Side-chain chemistry of a minibinder against an HPt domain

A surface that mixes methionines and aromatic rings with lysines poses a chemical problem: a binder must cover the oily groups while leaving the charges with water or a partner. The target here, an HPt domain-containing protein from Eubacteriales, presented such a surface. Nothing was measured; every structure and outcome came from a structure prediction model.

Target sequence: MITKEFCDEWDGVGLNVKDMIEHFMDSESMFLKYLYKFFDSADSVVLELTSAAEREDYQQMLFSAHALKGLAGNIGLNGVFLPAKKIVDDIRSGDHSQCGEEFRKLQENYYKAAGIAKKYKQA

Starting binder, 63 residues: SDAREFAERARTEPEAGYHVARMILSDDFKGVDPEEKAVARRIVVIYEAYQNGDPDALKLLYQ

Folding the sequences together gives this model.
Amino acid sequence: MITKEFCDEWDGVGLNVKDMIEHFMDSESMFLKYLYKFFDSADSVVLELTSAAEREDYQQMLFSAHALKGLAGNIGLNGVFLPAKKIVDDIRSGDHSQCGEEFRKLQENYYKAAGIAKKYKQA
Amino acid sequence: SDAREFAERARTEPEAGYHVARMILSDDFKGVDPEEKAVARRIVVIYEAYQNGDPDALKLLYQ
Repeated sequence: MITKEFCDEWDGVGLNVKDMIEHFMDSESMFLKYLYKFFDSADSVVLELTSAAEREDYQQMLFSAHALKGLAGNIGLNGVFLPAKKIVDDIRSGDHSQCGEEFRKLQENYYKAAGIAKKYKQA
Repeated sequence: SDAREFAERARTEPEAGYHVARMILSDDFKGVDPEEKAVARRIVVIYEAYQNGDPDALKLLYQ
């Protein structure tokens, strides 16, 4: 299952598959199991963040982005982790000016990652 | 079982096992088997004892 094509697709959303397998004690099966469970956990959080961003509800954005930062960081999904971290840091410092742009980056990368996961989970 | 594999791998890679265990036990992380959570809780207790200065704590991973 861990092919060059698989690794290249995940690299495109900032997830280094080989590095993360090492972080999961060299277990491909353990890494893949929790990678797919990440999406089960993250879907509702991304929807909450989306609603909050549309309403410019920065306190809810902070909550949802902080949860995604933790979830994405744990599995090494940097395409989601980095924008989530930026949203958290900016809101905590009172700067809302980039939250919309960072949310759009996060959303794009999340659904790209979800598409990759769906493709390989069901194959 | 997945819980047995997790416990076995954490014996030789306790720091990585600790981080996986903390992820598993996160309030936001869903869908984890209770047996895996039980292993994760034990790993966290042991590794945090090690971090807090008990050099023999990691031996408990082999029980």

In the starting model, the binder's first helix lay against target Met25, Ser27, Met30 and Lys33, and its second against Phe24, Met25, Tyr34 and Asn74. The following loop reached target Tyr34, Lys37, Ser41 and Leu71, while the third helix met Lys33 and Tyr34. Each mutant was made from the working design, meaning the best binder up to that point.

The first mutant was Asp2Glu + Phe29Val + Glu36Arg. Asp2 and Glu36 had formed salt bridges with target Lys33, and Phe29 had rested on target Tyr34, Lys37 and Leu71. The swaps were predicted to leave the binder far less able to bind. No reliable pose emerged. Arginine may have repelled the lysine, and valine may have left a gap.

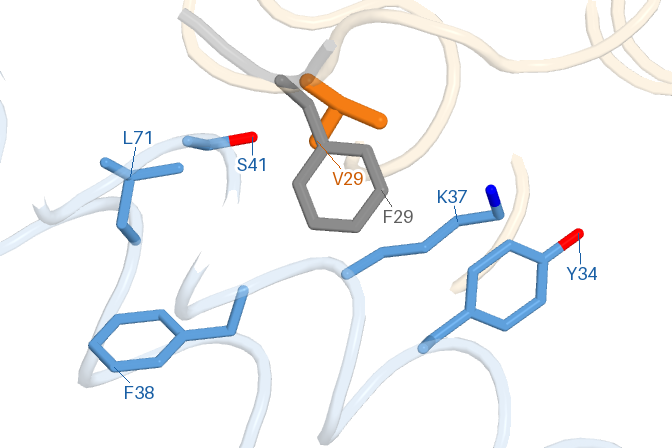
Phe29Val laid onto the earlier pose, with the old side chain gray, the new one orange, and target residues including Tyr34, Lys37 and Leu71 blue. Only one of the repeated predictions is pictured each time, with dashes for its possible hydrogen bonds; the text goes by what most predictions agree on, which may be fewer bonds.

Ala16Pro + Gly17Glu + Phe29Tyr altered the same ring and two second-helix residues that had grazed target Met25. This mutant was a much weaker predicted binder than the working design, and its placement was uncertain. Proline could have disturbed the helix, or the added carboxylate or hydroxyl could have lacked room.

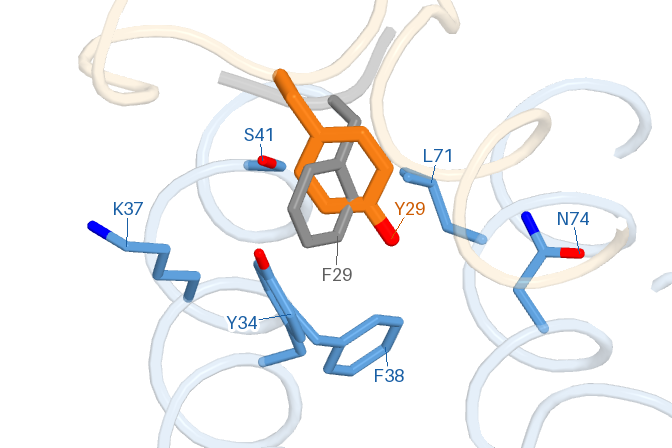
Phe29Tyr laid onto the earlier pose near target Tyr34, Lys37 and Leu71.

Asp2Glu + Lys30Thr + Glu36Arg changed both partners of target Lys33, along with Lys30, whose backbone had hydrogen-bonded to target Ser41. The binder ended up binding far worse in the model, without a dependable pose. Binder Phe29 was intact this time, which strengthened the suspicion of the charge reversal without isolating it.

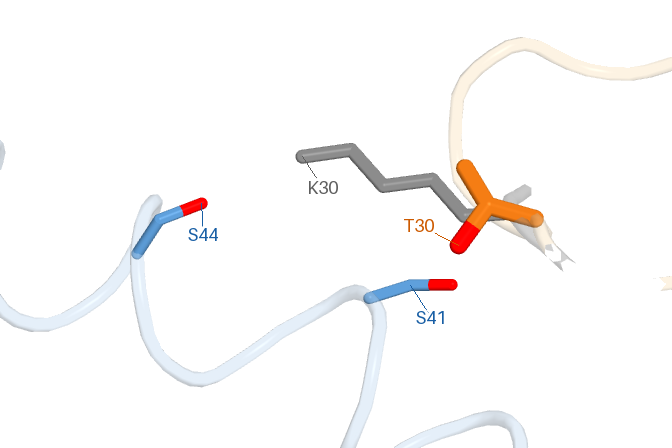
Lys30Thr laid onto the earlier pose near target Ser41 and Ser44.

Asp27Phe replaced a loop aspartate that had made no lasting contact with the target. The prediction was greatly enhanced binding, and this became the working design. Phe27 lay against target Gly70, Leu71 and Asn74. Glycine leaves space on a helix surface, and the ring probably filled it while shielding the neighboring leucine from water. The loop also shifted: binder Val32 settled on target Tyr34 and Lys37, and Lys30 gave up its backbone bond to target Ser41 and took over from Gly31 in bonding to Lys37. Binder Asp28 stopped packing against target Leu71.

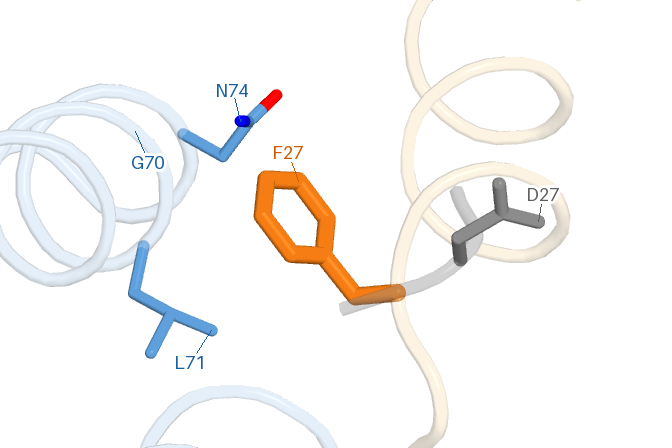
Asp27Phe beside target Gly70, Leu71 and Asn74, with the old binder laid onto the new pose.

Asp2Tyr + Arg9Ala + Ala10Arg rebuilt part of the first helix. Asp2 had paired with target Lys33, Arg9 had hydrogen-bonded to the backbone of target Met25, and Ala10 had brushed that methionine. The computed effect was to reduce binding sharply, leaving no trustworthy pose. Removing both a salt bridge and a backbone bond plausibly loosened this helix from the target.

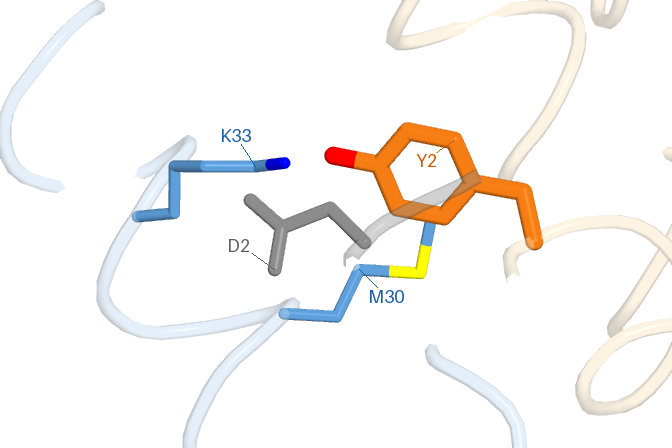
Asp2Tyr laid onto the earlier pose near target Met30 and Lys33.

Asp28Phe changed a loop residue that had only skimmed target Ser41. The model estimated that it greatly diminished binding. Phe28 reached target Ala67 and Leu71, but binder Phe27 lost target Gly70 and Leu71, and the backbone bond to target Lys37 reverted from Lys30 to Gly31. The adjacent rings may have competed for one patch, or the loop may have needed its aspartate.

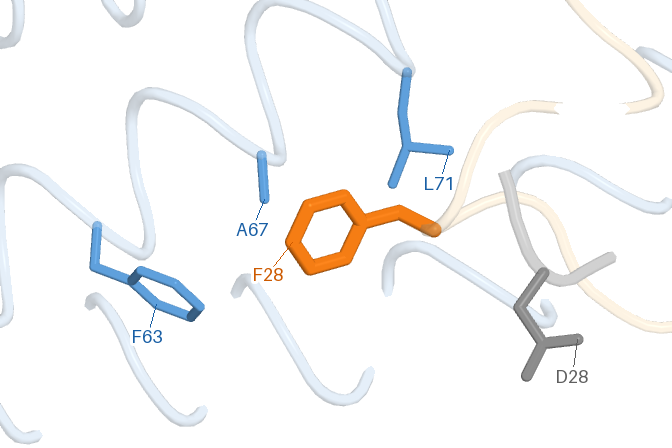
Asp28Phe beside target Phe63, Ala67 and Leu71, with the old binder laid onto the new pose.

In Arg9Met + Phe27Tyr + Phe29Val, the old arginine had bonded to target Met25, Phe27 had covered the target's Gly70 patch, and Phe29 had touched target Tyr34 and Lys37. The mutant was expected to be far less able to bind, and could not be placed with confidence. Methionine's inability to donate arginine's hydrogen bonds was one possible cause, as was either ring change.

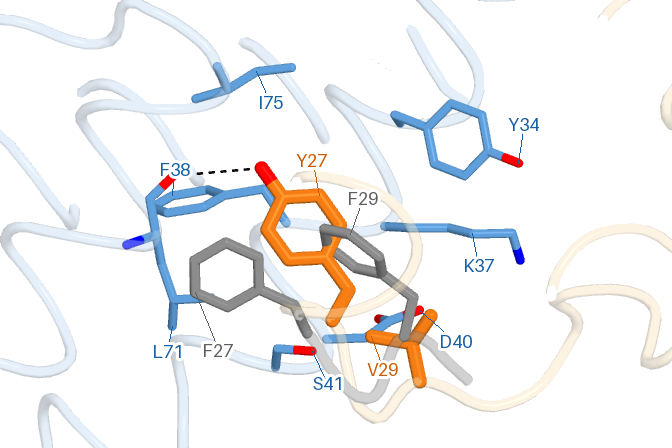
Phe27Tyr and Phe29Val with target Tyr34, Lys37 and Leu71.

Phe6Asp + Phe29Ile + Val32Met replaced a ring lying on target Met25 and Met30 and two loop residues lying on target Tyr34 and Lys37. It was modelled as a much weaker binder, with no settled pose. A carboxylate against methionines was probably costly, though the reshaped loop could also have contributed.

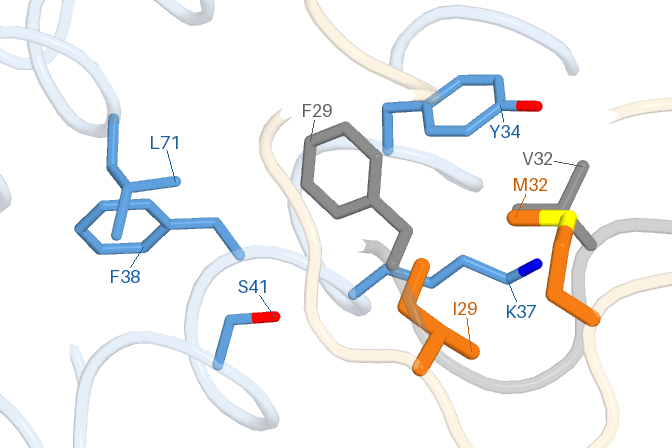
Phe29Ile and Val32Met with target Tyr34, Lys37 and Leu71.

In Glu8Arg + Glu13His + Ala16Leu, Glu8 had lacked a steady contact, Glu13 had touched target Met25 close to the negative Asp26, and Ala16 had scarcely reached target His23 and Met25. The binder ended up with better predicted binding, and all three swaps joined Phe27 in the working design. His13 kept the methionine contact, Leu16 packed against target His23, and Arg8 stayed off the interface. Relief of charge repulsion and fuller packing were both plausible, but their shares could not be separated.

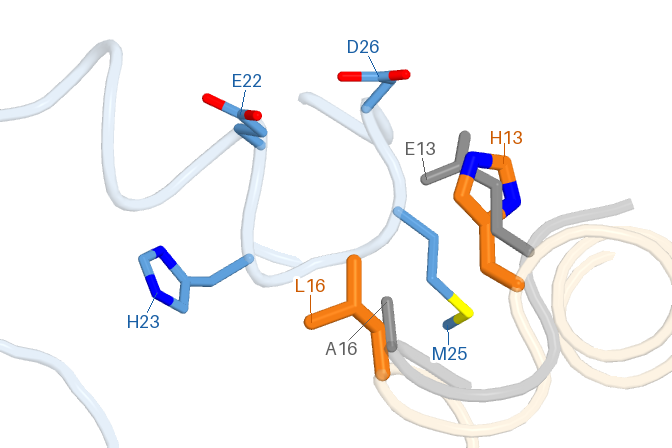
Glu13His and Ala16Leu with target His23, Met25 and Asp26.

Phe6Trp + His13Trp + Ile24Tyr enlarged two residues that had touched target Met25 and an isoleucine that had touched target Tyr34. The prediction was greatly reduced binding, with no credible pose. These already occupied spaces may have had no room for larger rings.

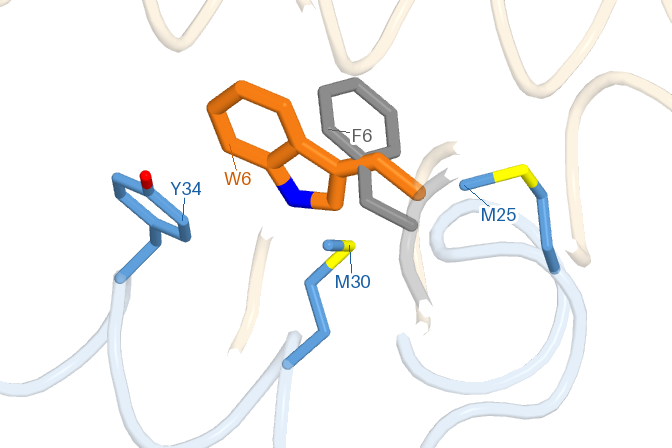
Phe6Trp laid onto the earlier pose near target Met25, Met30 and Tyr34.

Arg9Gln changed only the arginine, which by now had hydrogen bonds to the backbone of target Met25 and Asp26 and lay along Met25 and Ser27. Its computed effect was a large reduction in binding. Gln9 still touched the methionine and bonded to target Ser27, but the backbone bonds disappeared. Arginine's long reach and charged donor group apparently suited this target loop better than a shorter, neutral amide.

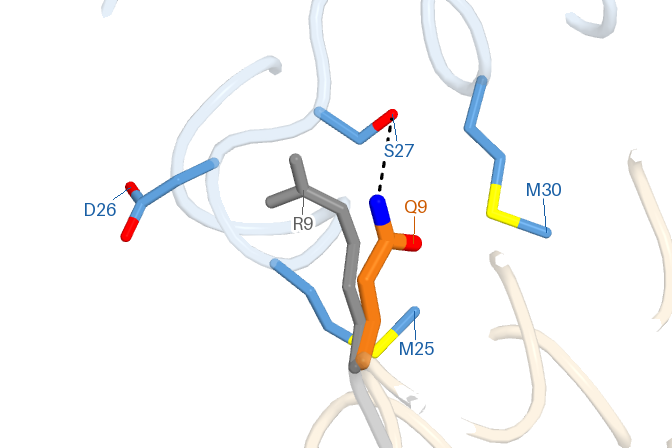
Arg9Gln with target Met25, Asp26 and Ser27.

Asp28Phe + Asp33Ser + Lys37Leu replaced three binder residues that had no persistent target contacts. The model estimated that it diminished binding. Phe28 touched target Leu71 and made a backbone hydrogen bond to target Ser41, while the other two remained out of contact. These added contacts did not explain the decline.

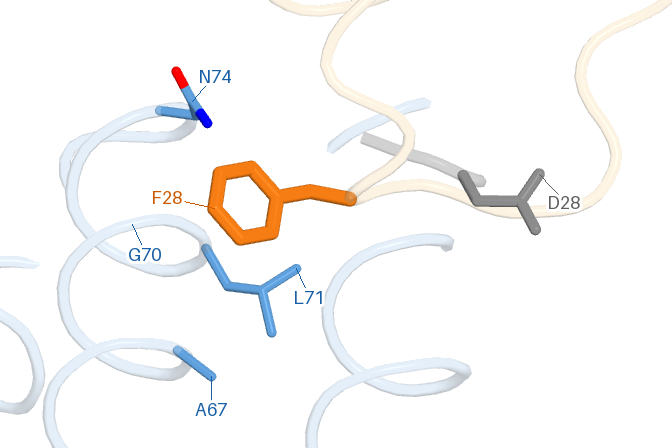
Asp28Phe beside target Ala67, Gly70 and Leu71, with the old binder laid onto the new pose.

In Phe6Val + His13Phe + Phe27Val, Phe6 had spanned target Met25 and Met30, His13 had touched the same Met25, and Phe27 had covered the target's Gly70 patch. The swaps were predicted to leave the binder much less able to bind. Phe13 kept its contact, but Val6 reached only target Met30, Val27 held nothing steadily, and binder Val32 came away. New contacts with target Lys33, Ser41 and Leu71 did not compensate. The valines were probably too short to stand in for rings.

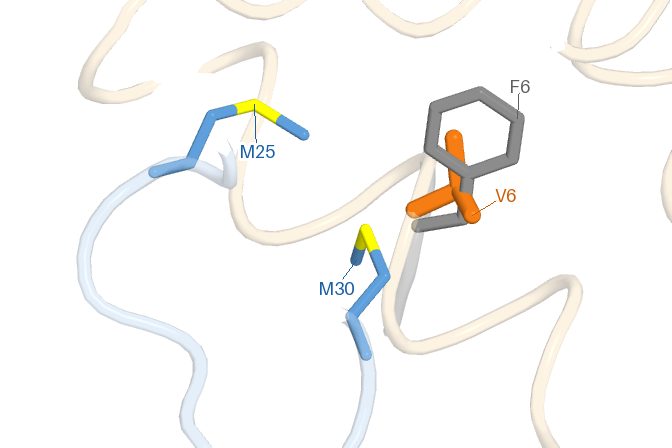
Phe6Val with target Met25 and Met30.

Phe6Val + Arg9Thr + Leu16Met changed the ring on the target's methionines, the arginine on its backbone and the leucine on its His23. This was a far weaker predicted binder than the working design, and its pose was unresolved. The shorter residues at binder positions 6 and 9 may have uncovered target Met25.

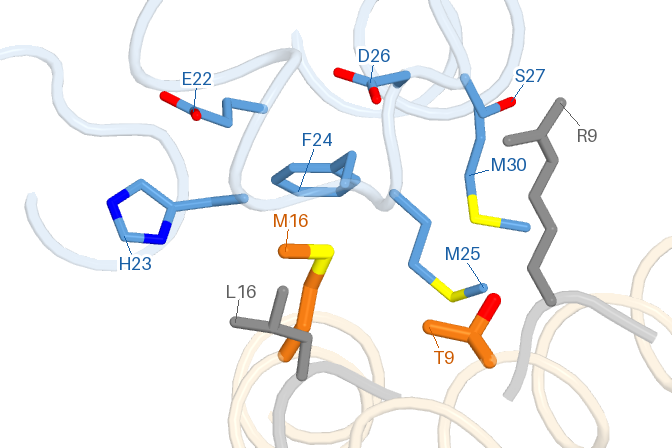
Leu16Met and Arg9Thr with target His23, Met25, Asp26 and Ser27.

Arg9Thr + Ile24Gln + Glu36Tyr replaced that arginine and two residues touching target Tyr34, of which Glu36 had also paired with target Lys33. The binder ended up binding far worse in the prediction, with no reliable placement. Lost backbone bonds, lost charge pairing or a polar group against the tyrosine could each have mattered.

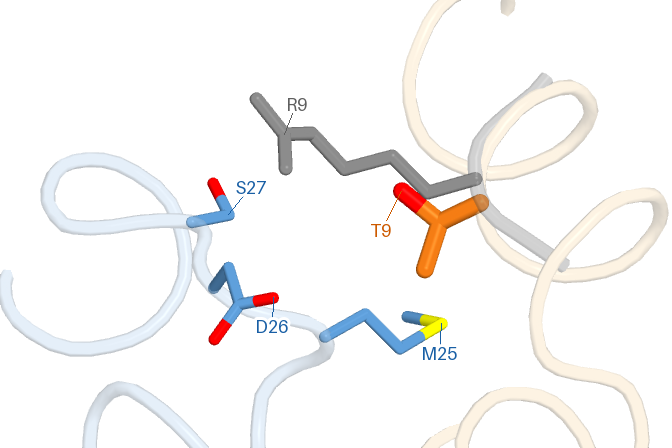
Arg9Thr laid onto the earlier pose near target Met25, Asp26 and Ser27.

Asp28Phe was then made alone in the newer working design, where Asp28 had no stable target contact. The prediction was reduced binding. Phe28 met target Phe63, Ala67 and Leu71, and the loop gained backbone bonds to target Ser41 and Lys37. However, binder Phe27 again lost target Gly70 and Leu71, and binder Val20 lost target Met25. Displacement of Phe27 had not appeared in the triple mutant containing this swap, so it was at most a partial explanation.

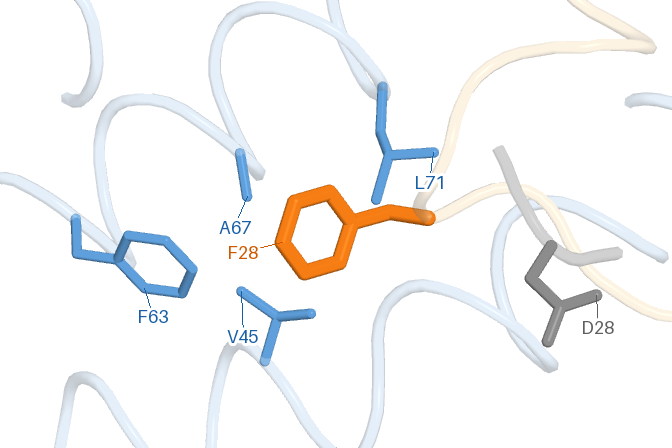
Asp28Phe beside target Val45, Phe63, Ala67 and Leu71, with the old binder laid onto the new pose.

In His13Val + Val20Met + Glu36Asn, His13 had touched target Met25, Val20 had nestled among target Phe24, Met25 and Met30, and Glu36 had held target Lys33 and Tyr34. The modelled effect was a steep drop in binding, with no convincing pose. Methionine may have overfilled the valine's space, and neutral asparagine could not form a salt bridge.

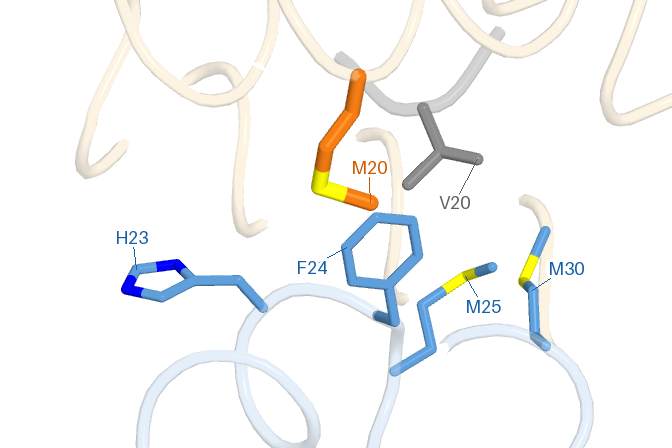
Val20Met with target Phe24, Met25 and Met30.

Leu16Val + Phe29Leu + Val32Ile exchanged hydrophobic residues for others. Leu16 had touched target His23, while Phe29 and Val32 had shared target Tyr34 and Lys37. The model estimated that binding was greatly diminished and gave no firm pose. This suggested that shape mattered as well as oiliness at one or more of these positions.

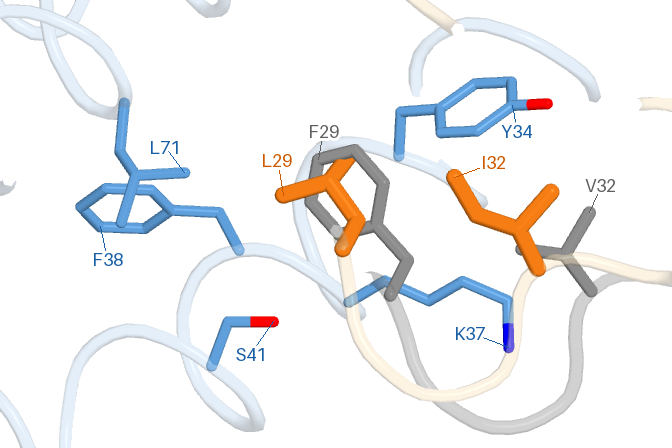
Phe29Leu and Val32Ile with target Tyr34, Lys37 and Leu71.

Arg9Lys + Phe27Ile + Asp28Met replaced the arginine on the target's backbone, the ring on its Gly70 patch and an aspartate without steady contacts. The mutant was expected to be far less able to bind. Lys9 kept the bond to target Met25 but not to Asp26, Ile27 found no lasting contact, and binder Val32 lost its packing. Met28 reached target Leu71 and Ser41, and the loop's backbone bonds at Lys30 and Gly31 returned to their starting pattern. As with valine at binder position 27, a branched side chain seemed unable to seat the loop as the ring had.

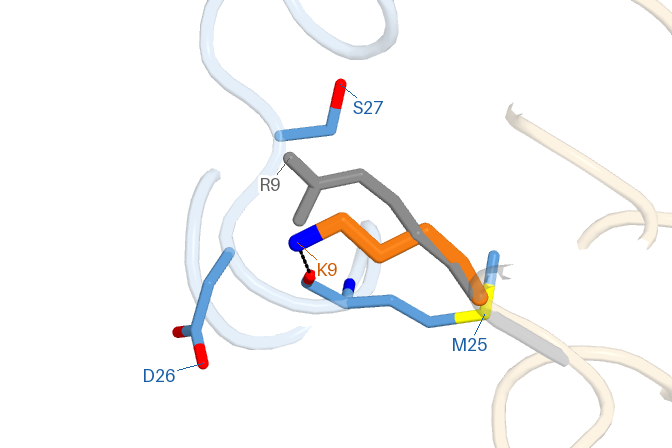
Arg9Lys with target Met25, Asp26 and Ser27.

The best design overall carried Glu8Arg + Glu13His + Ala16Leu + Asp27Phe, and was predicted to bind far better than the start, with a confidently modelled interface.

Final sequence: SDAREFARRARTHPELGYHVARMILSFDFKGVDPEEKAVARRIVVIYEAYQNGDPDALKLLYQ

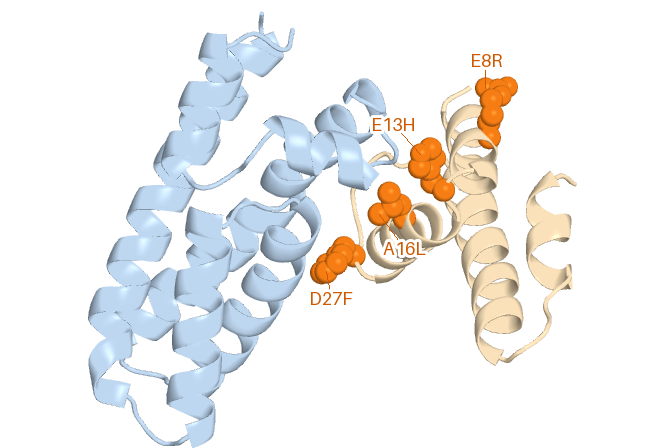
The final complex, with the target pale blue, the binder pale orange and the side chains that differ from the start as orange spheres.

The predictions favored a binder that held two regions of this target, and single swaps gave the clearest evidence for each: phenylalanine at binder position 27 over target Gly70, Leu71 and Asn74, and arginine at position 9 bonding to the backbone of target Met25 and Asp26. Combined swaps supported the rest less directly. Around target His23, Phe24 and the methionines, the preferred binder had an aromatic Phe6, a compact Val20, a longer Leu16 and a nonacidic His13. Around target Tyr34 it had hydrophobic Ile24, Phe29 and Val32, along with the untested Met23, while its acidic Asp2 and Glu36 faced target Lys33.

The predictions disfavored phenylalanine in place of binder Asp28, despite its added contacts. They also went against mutants that traded interface rings for branched side chains, put larger rings into packed positions, or removed the negative charge at binder position 36.